# Editing a minibinder against a Pseudomonadota MFS transporter

The target is annotated as an MFS transporter from Pseudomonadota, and the sequence here may be a single domain of it.

Target sequence: MGTAFEGVSTMNGPPPVDAAAFKNGMRRLAGAVCILTVRKGGMRAGLTATAVMSVSAQPPRLMVCMNRGVFAHDLLEVGGPLCVNVLGADSLGDARRFAGMVDGVIGDERFRRGAWRDGEAGAPVLDDALAAFECRVVEMIPASSHTMVLCEVVGLRTPGADEAAGRSGQPLVYFDGRFASIGEL

Starting binder, 64 residues: MSELFEITEEEFEELREFFEKYGKKSKDSNDNFQEYSLKTSSGKKLRVYLRKSDGKYYLLIAIR

Structure prediction before any mutation:
């Protein structure tokens, strides 16, 4: 029997904002720039992203959000590898390449510049990242145009002082449509 | 959801010719990596990736 009369609330209330307004508002949310990398068999992919969030320390987990329309998403699987490569300001070139901002550099060609190696957990790792979180995918949760990817961190590299010699150590940040870094107030 | 297959050179060329004819090729393609999309009559979207690298050939199939 249908439930049309059981006091089902109508969908009253304000409509959602439009996409342009939403995107404009999201430009105000400064984000640490990362490159997310994945691998499945003989295929690897990566993309520049800011949608990375810490979830818990015990167990060590993070969440990323990935557009379903990109090649990297098609390599994702539960139990598969994913690396979050947190970028320093010196890695602007890598950020632009993996964001698709360099004409003619597509797919695997994006890895042919920069200090990429195969990570022990399976996904590509940027040797000069400020931090590299090597993950195993725990859960993939559909969310409209994106998938929320819950990851458990199984390897972590943070360069020591000797490894970081000659680098600024400053993060790469995205704010208001622009790459930037930080300064003290 | 996707499935990855290692395939032969002959299978790679046969599949490439098939998807060139029946699929929509992505601008994110070159000689070593081709992406195609197709829609079923029910509206499901299929993505197909063909890659060759270091003497090996791969097919990845994803349904969206």
């Amino acid at each position: 029997m249908g439930t049309a009369f059981e006091g089902v609330s109508t969908m009253n209330g304000p409509p959602p904002v439009d996409a342009a307004a939403f995107k404009n508002g999201m430009r105000r949310l400064a984000g640490a720039v990362c490159i997310l990398t994945v691998r499945k068999g003989g295929m690897r992919a990566g993309l520049t992203a800011t949608a990375v969030m810490s979830v818990s320390a015990q167990p060590p987990r993070l969440m990323v959000c990935m557009n379903r329309g990109v090649f990297a998403h098609d390599l994702l699987e539960v139990g598969g590898p994913l690396c979050v490569n947190v970028l320093g300001a010196d890695s602007l070139g890598d950020a632009r390449r993996f964001a698709g901002m360099v004409d003619g550099v597509i797919g695997d060609e994006r890895f042919r510049r920069g200090a990429w190696r195969d990570g022990e957990a399976g996904a590509p790792v940027l040797d000069d990242a400020l931090a590299a979180f090597e993950c195993r995918v725990v859960e993939m949760i559909p969310a409209s145009s994106h998938t929320m990817v819950l990851c458990e961190v199984v390897g972590l590299r943070t360069p020591g002082a000797d490894e970081a010699a000659g680098r600024s150590g400053q993060p790469l940040v995205y704010f208001d449509g622009r790459f930037a870094s930080i300064g003290e107030l | 959801m996707s499935e990855l297959f290692e395939i032969t050179e002959e299978e790679f060329e046969e599949l490439r010719e098939f998807f060139e004819k029946y699929g929509k090729k992505s601008k994110d393609s070159n000689d070593n990596f081709q992406e195609y999309s197709l829609k079923t009559s029910s509206g499901k979207k299929l993505r197909v990736y063909l890659r060759k690298s270091d003497g090996k050939y791969y097919l990845l199939i994803a349904i969206r």

The target's site combines strand residues K40 and M43, helical residues including F71, D74 and D108, and glycine-rich loops. The binder meets it mainly with its strands: L4 lies against target K40, G41 and M43, while F33 and Y49 touch target F71.

All structures and outcomes here are computed predictions, plausible but untested by experiment. Each trial edits the parent, meaning the best design so far.

## Trial 1: L4->D, N30->E, Y49->F

I'd call these edits a predicted loser for binding. The variant cannot be placed reliably, so only the old contacts offer clues. Binder L4 and N30 rest on target M43 and I106 respectively, nonpolar neighbors that may suit acids poorly. Binder F49 also lacks the hydroxyl for a hydrogen bond to target D74.

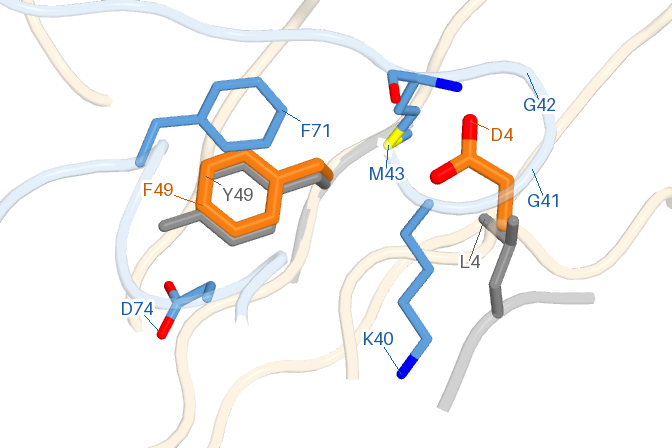
L4->D and Y49->F overlaid on the parent's pose near target K40, M43, F71 and D74, with old side chains gray, new ones orange and target residues blue. The close-ups each come from a single predicted structure, whose polar contacts are dashed; the text follows the consensus of the predictions, so the two can differ.

## Trial 2: R51->E, S53->I

The binder bearing this pair is predicted to engage the target far more tightly than the parent does. Binder E51 gives up arginine's salt bridge to target D108 and hydrogen bond to G42, bonding to the D108 backbone instead. Binder I53 leans on target D108, where serine had no lasting contact.

Elsewhere, binder D54 gains a salt bridge to target R112, and binder F33 reaches target I106 and G107. This broader fit may outweigh the lost bonds, though neither edit can take sole credit. Both carry forward.

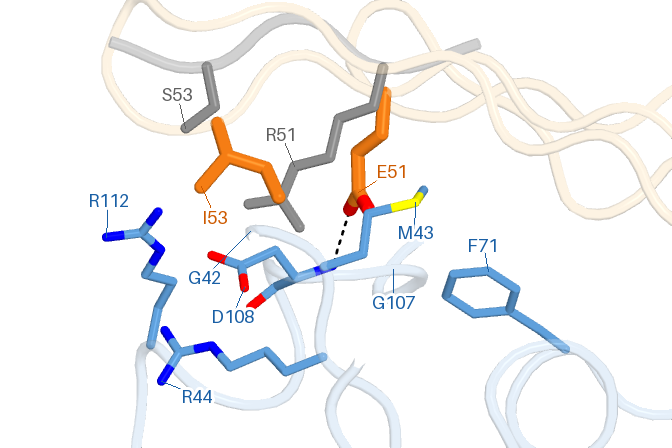
R51->E and S53->I beside target G42, M43, D108 and R112.

## Trial 3: D54->N, Y58->E, R64->K

The predicted effect of this trio on binding: unfavorable. Neutral binder N54 loses the salt bridge to target R112, a plausible cost. Binder E58 trades tyrosine's packing on target M43 for hydrogen bonds to the G42 and M43 backbone, while binder K64 preserves arginine's contacts.

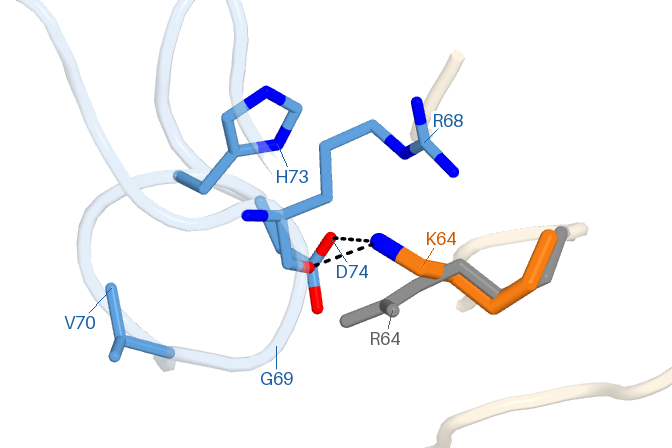
R64->K beside target R68, G69 and D74.

## Trial 4: Y22->N, D28->N, E35->R

With these edits applied, binding is predicted to be enhanced. Binder R35 hydrogen-bonds to the backbone of target G69, which glutamate did not engage; arginine can donate to a backbone carbonyl, whereas glutamate cannot. Binder R47 shifts its backbone bond from target G69 to R68, and binder R64 loses its salt bridge to target D74.

Binder position 22 stays off the interface and 28 only grazes target I106, so R35 is the likeliest contributor, though it is not tested alone. All three edits carry forward.

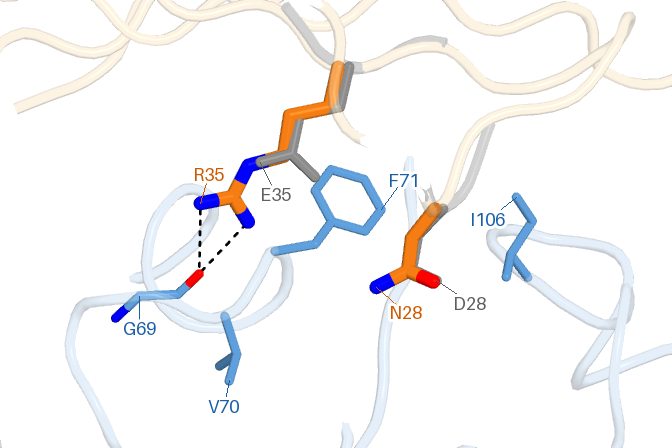
E35->R and D28->N with target G69, V70, F71 and I106.

## Trial 5: F33->Y, R47->D, Y58->H

I'd call this set a loser for modelled binding. The new rings at binder 33 and 58 keep their partners. Binder D47, however, loses arginine's bond to the target R68 backbone and replaces its salt bridge to target D74 with a like-charge encounter, the most evident liability.

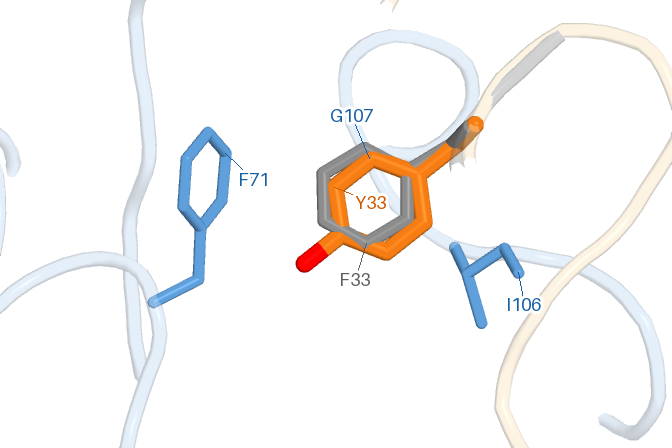
F33->Y beside target F71, I106 and G107.

## Trial 6: R35->A, R47->H

The binder bearing these edits is expected to hold the target less tightly than the parent does. Binder A35 loses the bond to target G69, and H47 only brushes target D74. Binder R64 regains its salt bridge to D74, apparently too little to replace two long hydrogen-bond donors.

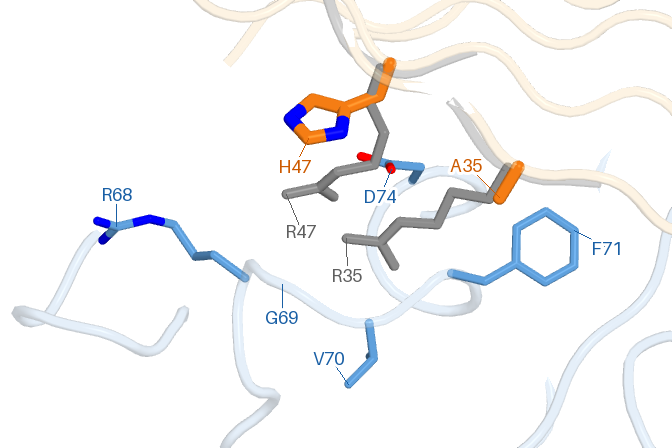
R47->H and R35->A near target R68, G69 and D74.

## Trial 7: D54->W, A62->Y

The computed verdict on this pair: strongly unfavorable. No dependable pose emerges. Tryptophan cannot reproduce binder D54's salt bridge to target R112, and tyrosine may be too large where binder A62 sits against target D74. Either or both could be responsible.

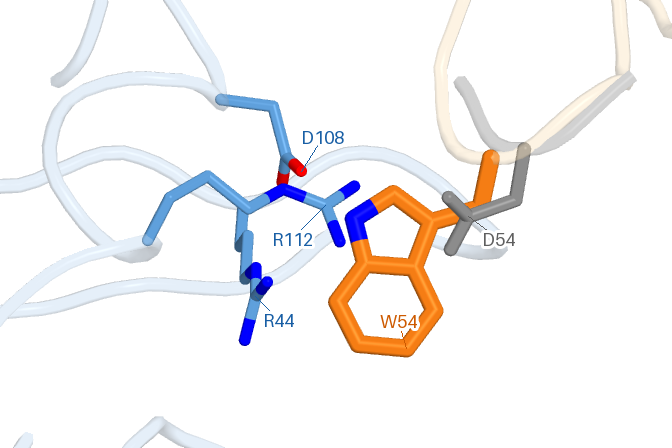
D54->W overlaid on the parent's pose near target R44, D108 and R112.

## Trial 8: L4->H, Y49->E, E51->D

With these edits applied, predicted binding is greatly reduced, and the binder's placement is uncertain. Judging from the parent, binder E49 would remove a ring from target F71 and bring an acid toward target D74. Binder H4 is more polar than leucine, and the shorter D51 may miss the target D108 backbone.

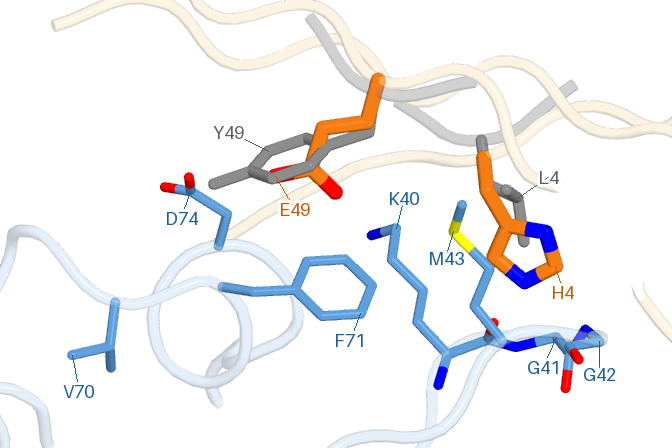
L4->H and Y49->E overlaid on the parent's pose near target K40, M43, F71 and D74.

## Trial 9: E3->K, N22->Y, K39->I

I'd call these edits about neutral for predicted binding, and the parent stays. Binder position 3 skims target K40 with either charge, while 22 and 39 make no lasting contact. Restoring Y22 without evident cost suggests that position mattered little in trial 4.

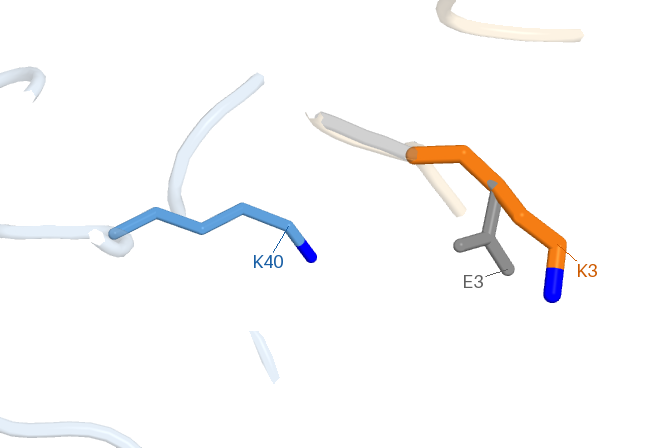
E3->K beside target K40.

## Trial 10: E3->K, F5->Y, L38->V

The binder bearing this trio is modelled to engage the target about as tightly as the parent does, and is not kept. Binder K3 again only grazes target K40. Binder positions 5 and 38 have no stable target contact before or after, although their strands reach the interface.

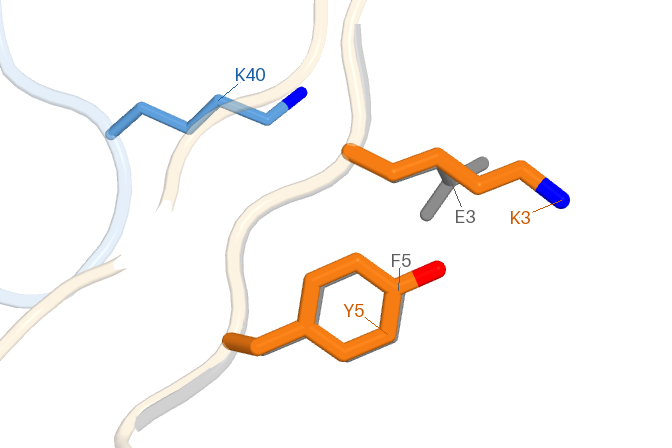
E3->K and F5->Y with target K40.

## Trial 11: F33->T, R47->E, D54->I

For predicted binding, this combination is strongly unfavorable. Without a trustworthy pose, the explanation rests on what is removed: binder F33's ring against target F71, I106 and G107, and the salt bridges to target D74 and R112. Binder E47 might also repel D74.

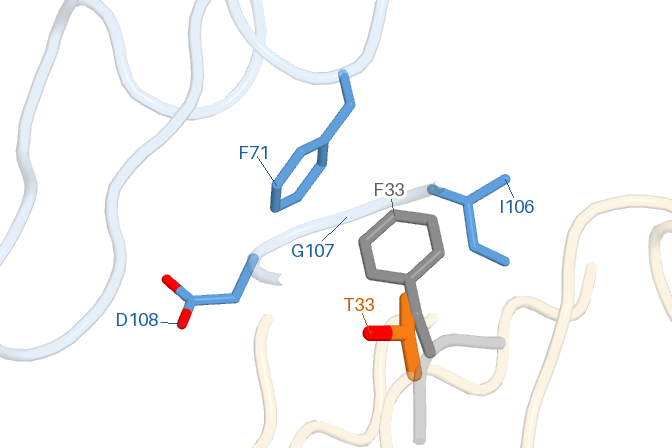
F33->T overlaid on the parent's pose near target F71, I106, G107 and D108.

## Trial 12: F33->V, E51->V, I53->V

With three valines in place, binding is expected to fall sharply. Binder V33 retains only a glancing contact with target G107, suggesting it is too small to span the ring's patch. Binder V51 touches target M43 but loses the backbone bond to D108. Binder V53 still contacts target D108, while binder D54 now sits near that like charge.

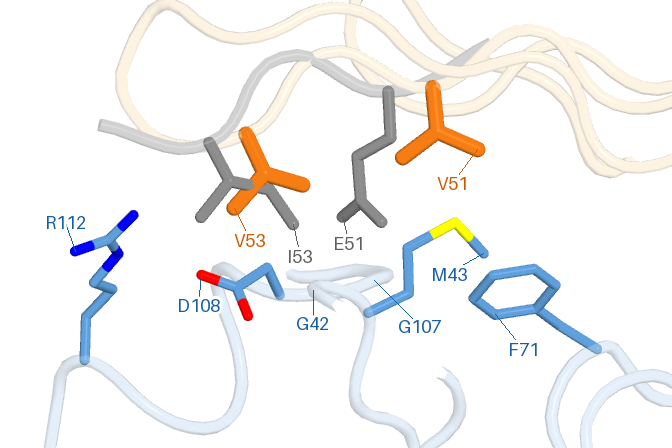
E51->V and I53->V near target M43, D108 and R112.

## Trial 13: R47->L, Y49->I, I53->N

I'd call this set a heavy loser for predicted binding. Binder L47 and I49 touch target D74 and F71 respectively, but neither side chain offers D74 a polar partner. Binder N53 adds hydrogen bonds to target D108 and R112, yet binder E51 loses its backbone bond and lies near D108's charge. New salt bridges from binder R35 and R64 to target D74 apparently do not compensate.

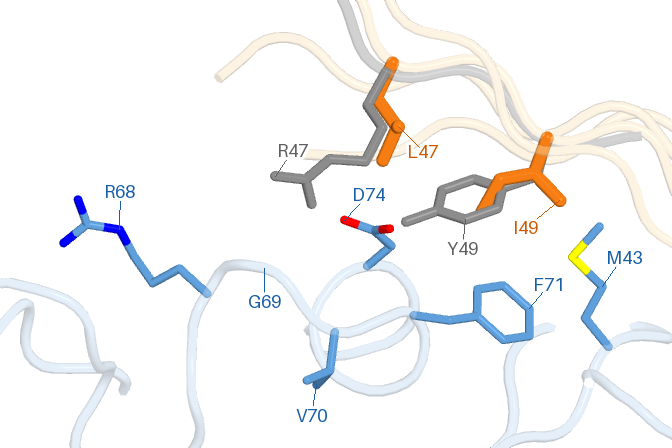
Y49->I and R47->L near target R68, G69, F71 and D74.

## Trial 14: N22->Y, R35->Q, I53->S

The binder bearing these edits is predicted to engage the target less tightly than the parent does. Binder Y22 remains out of contact, and Q35 loses the bond to target G69. Binder S53 still touches target D108 and adds a hydrogen bond. Losing arginine's reach or isoleucine's bulk may matter, but the contacts don't settle it.

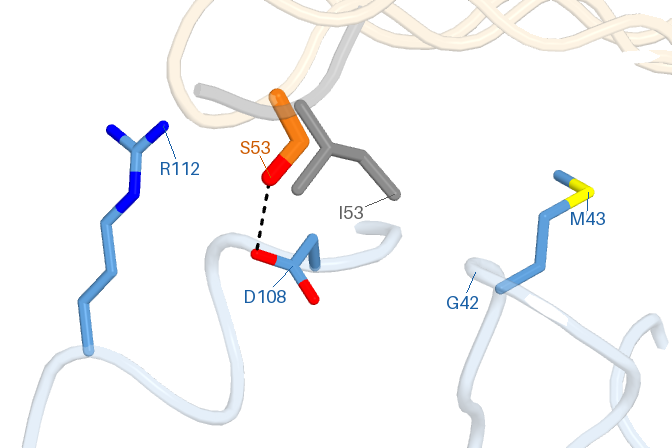
I53->S near target G42, M43, D108 and R112.

## Trial 15: N28->E, K45->E, E51->Y

The modelled effect of this trio on binding: strongly unfavorable. Binder Y51 meets target M43 and F71 and hydrogen-bonds to D108, but the backbone bond is gone. Binder F33 also loses target I106, so the larger residue may disturb the fit. Binder E28 and E45 make little or no contact, though their added negative charge could contribute.

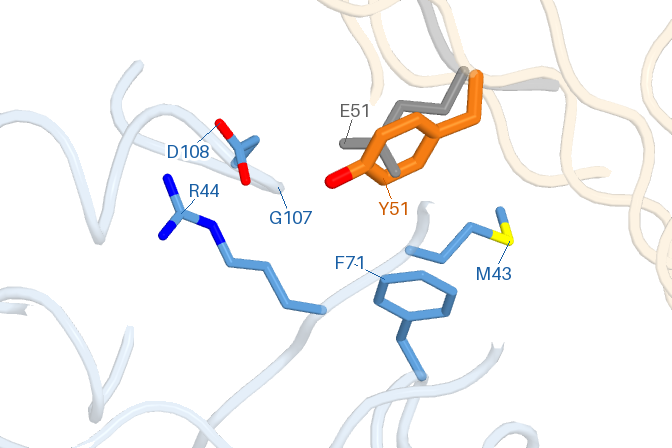
E51->Y beside target M43, F71 and D108.

## Trial 16: E51->W, D54->A

With this pair applied, computed binding is greatly reduced. Binder W51 lies against target M43, F71 and D108 but lacks the backbone bond, and binder A54 loses the salt bridge to target R112. Extra packing seems a poor exchange for these two polar links.

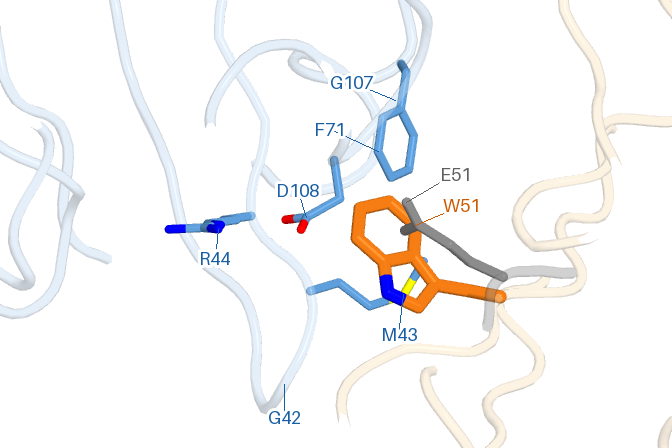
E51->W beside target M43, F71 and D108.

## The resulting design

The best design comes from trial 4 and is predicted to bind far better than the start. It carries Y22->N, D28->N, E35->R, R51->E and S53->I.

Final sequence: MSELFEITEEEFEELREFFEKNGKKSKNSNDNFQRYSLKTSSGKKLRVYLEKIDGKYYLLIAIR

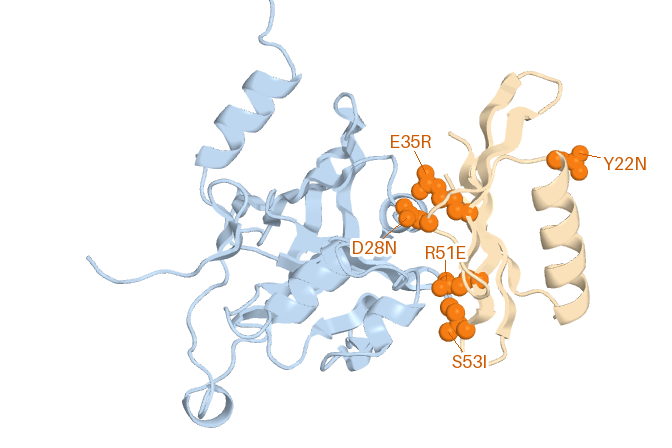
The whole final complex, with the target pale blue, the binder pale orange and side chains that differ from the start as orange spheres.

## What this target wants from a binder

Because the edits come in groups, preferences at single positions are inferences. Around target D108 and R112, the predictions favor binder E51 for a backbone hydrogen bond, I53 for packing and acidic D54 for a salt bridge. Around target R68, G69 and D74, they favor long, positive hydrogen-bond donors at binder 35 and 47.

Between those regions, they favor aromatic binder F33 and Y49 against target F71, with the tyrosine also bonding to D74. Binder L4, Y58 and L60 supply nonpolar surface around target M43, while binder positions 3, 5, 22, 38 and 39 appear tolerant of the edits tried.

The predictions argue against acids facing target D74, shrinking binder 33, removing the charge at 54, and possibly polar residues at 4 or bulky rings at 51 and 62. They favor preserving these particular partnerships over trading them for new contacts.